# Side-chain swaps in a minibinder against a Paenibacillus DUF3969 family protein

Target, a DUF3969 family protein from Paenibacillus: MESKVMFKIILESVNGEQLDQVFEEGNVKYLQQNEDKFEMLGELSTCSYDVYSSKDMDMLILELVRLKEMPLDSNEIKHIEEIISLADKCKNIENIRLIITPF

Starting binder: HERIPPSVEESHAKLERLAEAYDFTPEEQAIHEELTALAEQGIRDGTVDPAELADMIDGLARSAQAR

Here is the predicted structure of the unmutated complex.
Amino acid sequence: MESKVMFKIILESVNGEQLDQVFEEGNVKYLQQNEDKFEMLGELSTCSYDVYSSKDMDMLILELVRLKEMPLDSNEIKHIEEIISLADKCKNIENIRLIITPF
Amino acid sequence: HERIPPSVEESHAKLERLAEAYDFTPEEQAIHEELTALAEQGIRDGTVDPAELADMIDGLARSAQAR
């Protein structure tokens, strides 16, 4: 089992400086979704990483809000809310990026 | 939005970890053997697109994880 694989969500300046990071063991189980239900979360992979800009944040936030409607426990909900907080920062600051990585 | 693949060497290591983590069905085993051979080819001669390999490995990983 790949027991230590998790998504790290990183807020990074265009200069490569890491500004913030959130992660939670086991988050792949609920963050990685099916493509028929979620466009962006359905494309998340444990085999690649994704770089998002401010223009992507409206859709990402929408999908994360929808994800909270699933039967998740309180720690999973809190983690999703932390990700939404990072995405909101990325939406409002154009010189930063949001990276989702399994590595 | 930009998807960034790992190197072919990193993908080869991922394939090994998947085989250690899961009992593949016969179909999954055949795919694993094909992808391992492709990764080994890419390591030898650089003829393999890392993005395409990573996408195929993702399909195998998702199949095994769904069970």

All structures and changes in binding described here were computed, not measured.

## Step 1: Ile57Trp and Gln65Lys

These helix 3 swaps made binding far less likely, by the model, and the starting design remained the parent. Binder Ile57 had rested against target Cys47, while Gln65 only grazed the target. The variant could not be placed reliably, perhaps because tryptophan crowded the Cys47 loop.

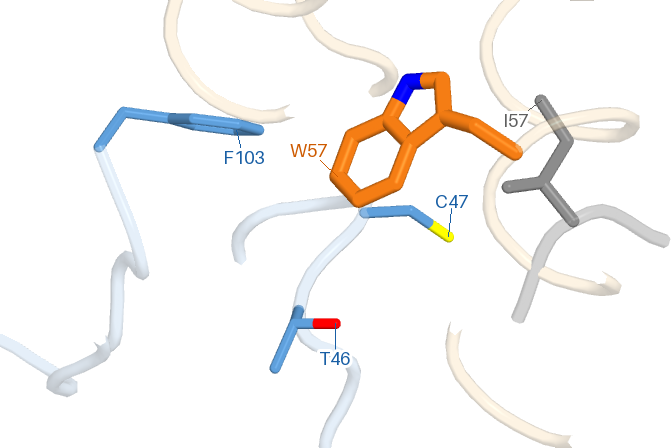
Ile57Trp near target Thr46, Cys47 and Phe103, with the old side chain gray, the new one orange and target residues blue. Each close-up shows one of several predicted models, with close polar atoms joined by dashes; the text counts only contacts that most of the models share.

## Step 2: Lys14Gln and Leu18Met

The modelled interaction became much stronger with this helix 1 pair, which formed the new parent. Binder Lys14 had made a salt bridge with target Glu2 and touched Cys47. Gln14 instead hydrogen-bonded to the target's Thr46 backbone and lay against Phe103, surroundings that may suit an uncharged residue. Met18 made no lasting contact, but binder Glu10 gained a hydrogen bond to target Tyr49.

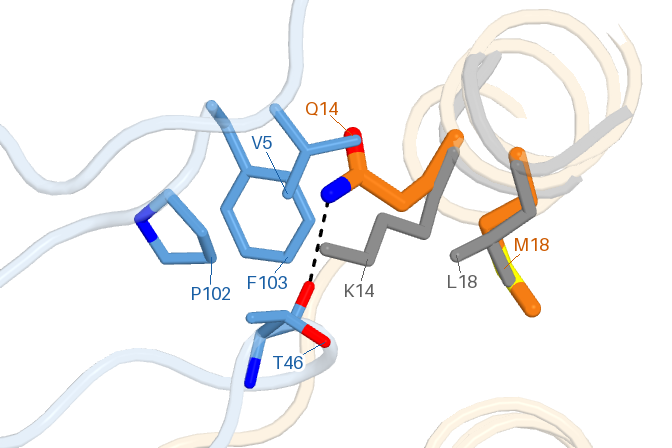
Lys14Gln and Leu18Met near target Val5, Thr46, Pro102 and Phe103, with the old binder laid onto the new pose.

## Step 3: Glu10Leu and Arg62Tyr

This combination was predicted to be very harmful and was dropped. In helix 1, Leu10 touched target Phe103 but lacked glutamate's hydrogen bond to Tyr49. In helix 3, Tyr62 leaned on target Lys29, whereas arginine had bonded to the Leu44 backbone. Either loss of a charged group could have mattered.

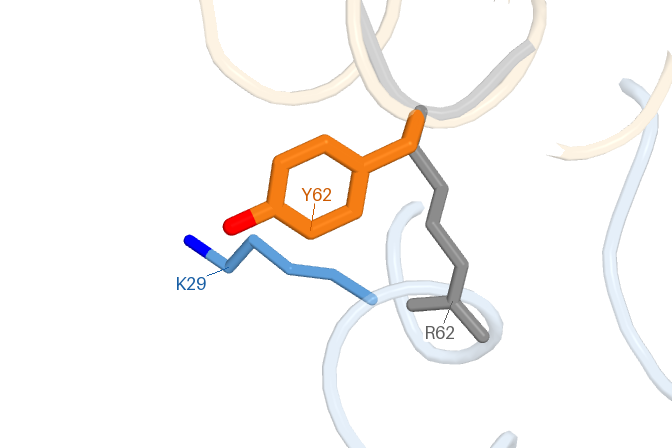
Arg62Tyr beside target Lys29, with the old binder laid onto the new pose.

## Step 4: His1Asp and Pro5Ile

Predicted binding fell sharply, no dependable pose emerged, and the parent stood. The binder's terminal His1 had engaged target Asp50, Tyr52 and Asp56, so aspartate may have been repelled by the acids. Binder Pro5 had no regular contact but could have shaped its loop.

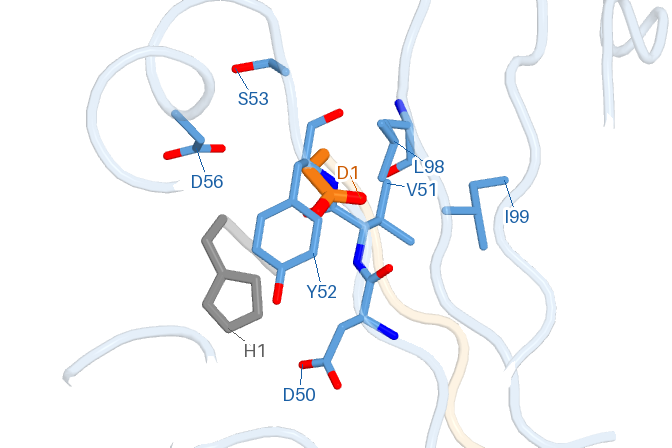
His1Asp near target Asp50, Tyr52 and Asp56, with the variant laid onto the earlier pose.

## Step 5: Ser11Met and Ala54Ser

By the model, this variant was more likely to bind, and it became the parent. Met11 in helix 1 reached target Cys47, which serine had not. Ser54 in helix 3 settled against the same cysteine, which alanine had only brushed. Fuller burial of Cys47 may have helped. Binder Asp58 also shifted its hydrogen bonding from target Ser45 to Gln32 and the Thr46 backbone.

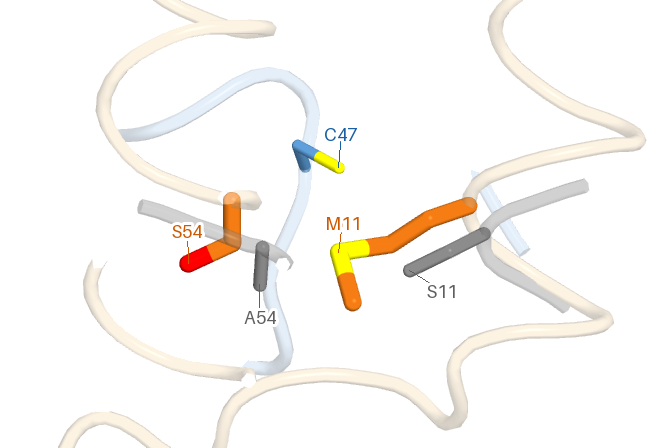
Ala54Ser and Ser11Met around target Cys47.

## Step 6: Arg3Tyr and Met18Val

The modelled interaction weakened drastically, leaving no credible pose, and neither swap was kept. From the binder's short strand, Arg3 had formed a salt bridge with target Asp50 and a hydrogen bond to the Glu43 backbone. Tyrosine offered no positive charge to this acidic patch. Binder Met18 had merely skimmed target Val5.

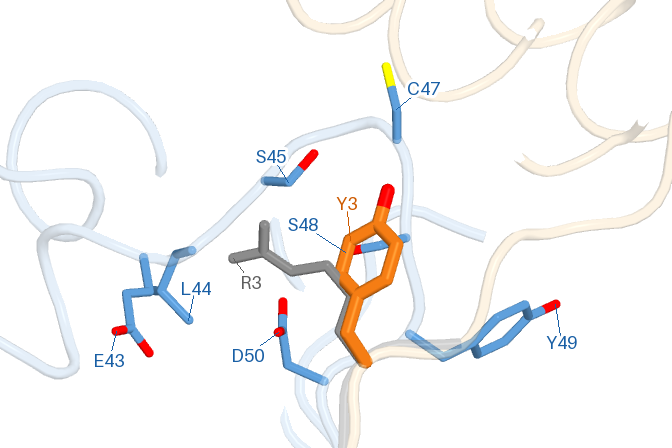
Arg3Tyr near target Glu43, Ser48 and Asp50.

## Step 7: Glu10Ser and Met18Trp

These swaps made the binder far less likely to bind, by the model, and were discarded. Binder Glu10 had lain against target Tyr49 and Phe103. Serine removed its reach and charge, while tryptophan added bulk at the interface edge. With the pose uncertain, the cause stayed open.

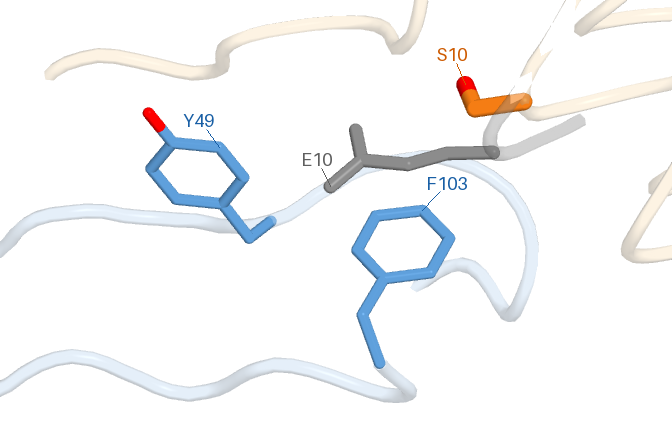
Glu10Ser beside target Tyr49 and Phe103.

## Step 8: Arg17Ser and Arg62Ala

Removing both arginines was predicted to be severely harmful, so the parent was retained. No trustworthy pose resulted. Binder Arg17 had made only glancing contacts, but Arg62 had hydrogen-bonded to the backbone of target Gln33, Gly42 and Leu44. Alanine cannot supply such bonds, making that swap the likelier cause.

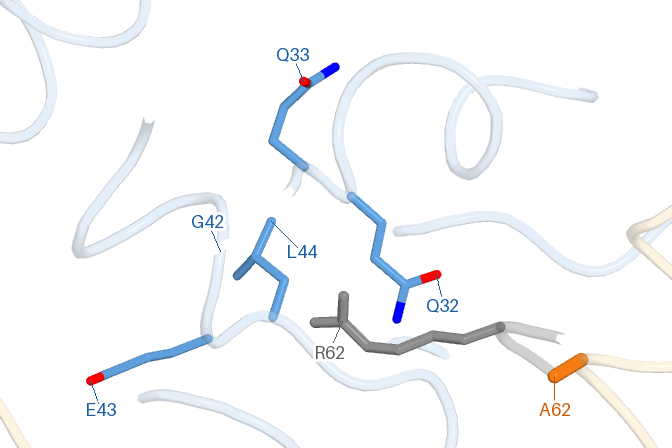
Arg62Ala near target Gln32, Gln33, Gly42 and Leu44.

## Step 9: Glu10Asp and Ser54Ala

This pair was predicted to be harmless but brought no gain, and was not adopted. Binder Asp10 kept target Phe103 but lost Tyr49, and Ala54 touched target Cys47 as serine had. The Tyr49 hydrogen bond thus seemed dispensable, at least with an acid at binder position 10.

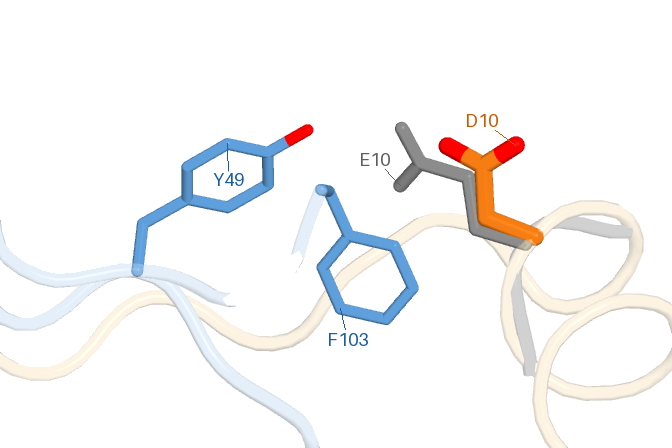
Glu10Asp beside target Tyr49 and Phe103.

## Step 10: Arg17Ala and Ala21Leu

The modelled interaction got weaker with these helix 1 swaps, which were set aside. Ala17 lost arginine's light touch on target Ser3, Val5 and Phe103, and Leu21 only skimmed the target's N-terminal segment. Such marginal contacts did not explain the decline.

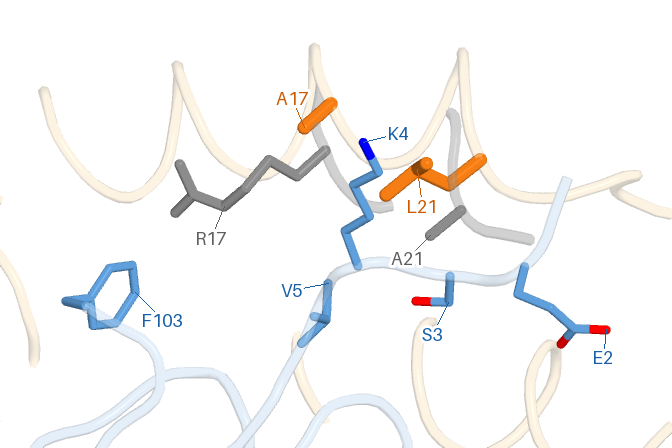
Ala21Leu and Arg17Ala near target Ser3, Lys4, Val5 and Phe103.

## Step 11: Gln14Ile and Ala39Val

Predicted to be helpful, these swaps gave a new parent. Binder Ile14 gave up glutamine's bond to the target Thr46 backbone and nestled against Val5, Pro102 and Phe103, a nonpolar patch that plausibly favored it. Binder Arg17 gained hydrogen bonds to the backbone of target Lys4 and Pro102, while Met11 drew back from Cys47. Position 39, in helix 2, stayed clear of the target.

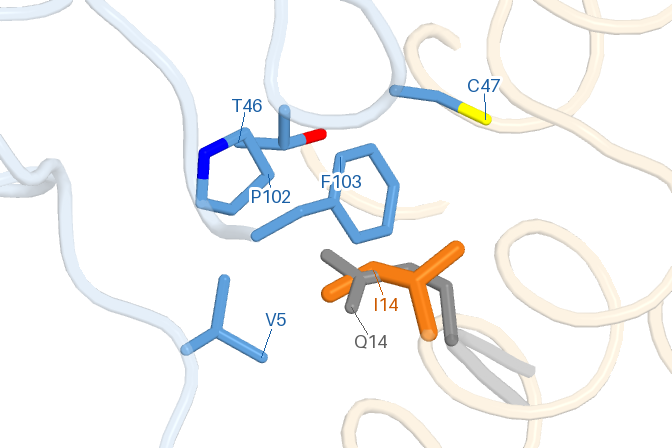
Gln14Ile near target Val5, Thr46, Pro102 and Phe103.

## Step 12: Ile57Met and Ala61Tyr

Binding became far less likely, by the model, and both helix 3 swaps were rejected. Met57 still met target Cys47, and Tyr61, like alanine, only brushed that loop. Binder Ile4 and Glu10 lost their contacts with target Val51 and Tyr49, respectively, suggesting that the added bulk shifted the binder.

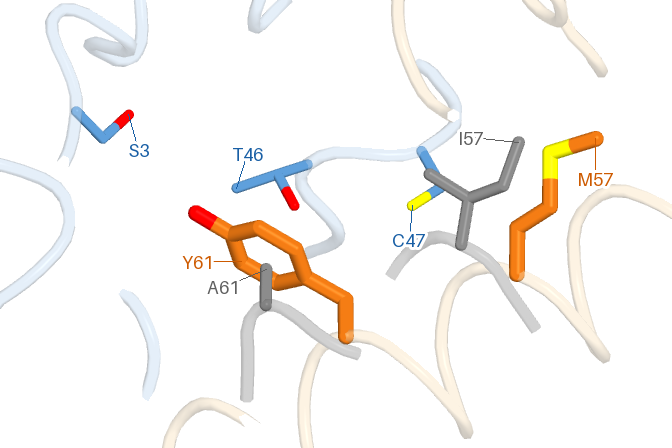
Ala61Tyr and Ile57Met near target Ser3, Thr46 and Cys47.

## Step 13: Arg3Lys and Glu10Arg

A large predicted loss of binding left the pose unresolved and the parent unchanged. Binder Lys3 kept its charge but may not have bridged target Asp50 and the Glu43 backbone as arginine did. Binder Arg10 reversed the charge beside target Tyr49 and Phe103.

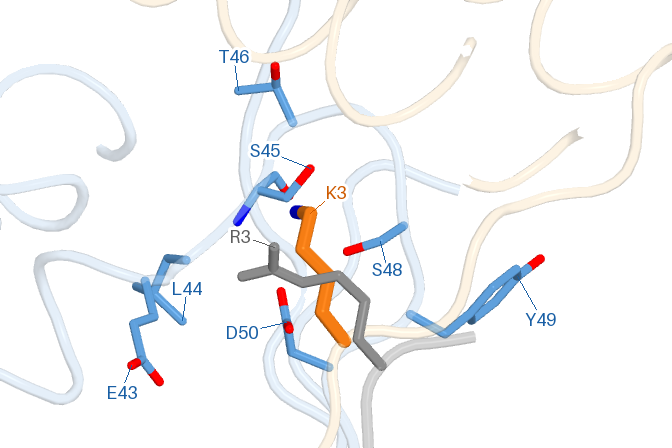
Arg3Lys near target Glu43, Ser48 and Asp50, with the variant laid onto the earlier pose.

## Step 14: Glu2Ile and Ala61Leu

The model rated this variant less likely to bind, and it was not kept. Binder Ile2 preserved glutamate's backbone pairing with target Val51. Leu61 gained contact with target Val5 and Thr46, yet binder Ile4 lost Val51. As in step 12, a larger residue 61 may have displaced the binder.

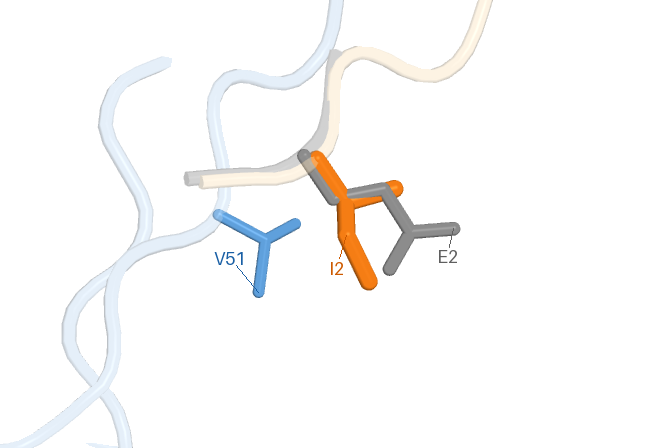
Glu2Ile beside target Val51.

## Step 15: His1Asn and Ile14Met

The modelled interaction was essentially unchanged, so the parent stayed. Binder Met14 covered target Val5, Pro102 and Phe103 as isoleucine had. Asn1 kept target Tyr52 but lost the bonds to Asp50 and Asp56, which therefore appeared nonessential.

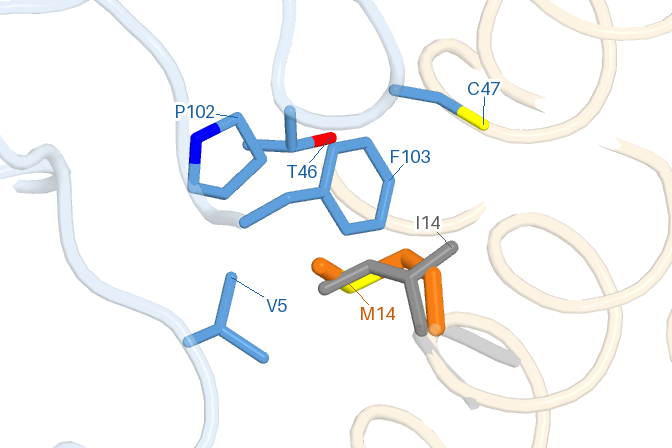
Ile14Met near target Val5, Pro102 and Phe103.

## Step 16: Ile4Pro and Met11Gln

These swaps were predicted to be highly harmful, gave no reliable pose and were dropped. Binder Ile4 had paired its backbone with target Tyr49 and leaned on Val51. Proline lacks an amide hydrogen and probably disrupted that pairing. Binder Met11 had scarcely reached target Cys47.

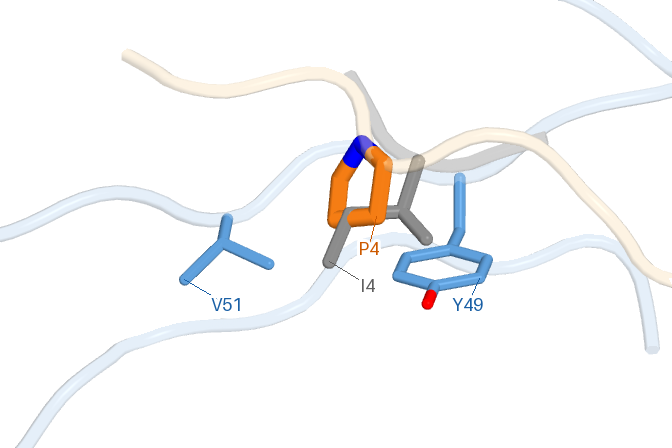
Ile4Pro beside target Tyr49 and Val51.

## Final design and target preferences

The step 11 design was best overall, with a confidently modelled interface and far stronger predicted binding than the start. It carried Ser11Met, Lys14Ile, Leu18Met, Ala39Val and Ala54Ser.

Final binder: HERIPPSVEEMHAILERMAEAYDFTPEEQAIHEELTALVEQGIRDGTVDPAELSDMIDGLARSAQAR

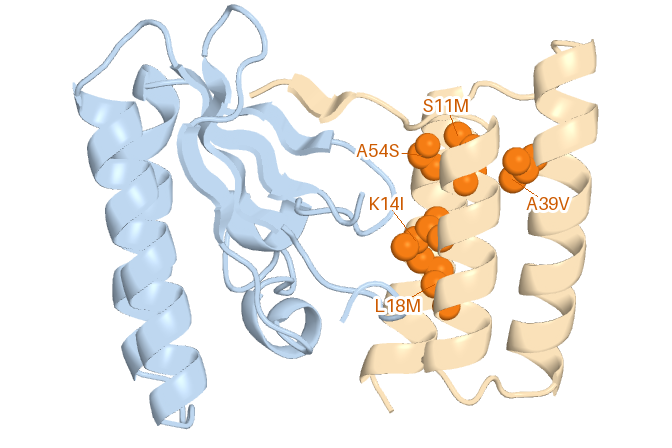
The final complex, with the target pale blue, the binder pale orange and side chains that differ from the start as orange spheres.

Because swaps came in pairs, individual preferences remained inferences. The predictions favored a binder strand paired with target Tyr49 and Val51, with Arg3 facing target Asp50. In helix 1, they favored an acid at position 10, isoleucine or methionine at 14 against target Val5, Pro102 and Phe103, and Arg17 reaching the target backbone. In helix 3, they favored serine or alanine at 54 and Ile57 against target Cys47, with Asp58 and Arg62 hydrogen-bonding around target Gln32 and Gly42 to Thr46.

Designs fared worse in the model when they carried an acid at binder position 1, proline at 4, a non-acidic residue at 10, bulk at 61, or any tested replacement of Arg3, Arg17, Ile57 or Arg62.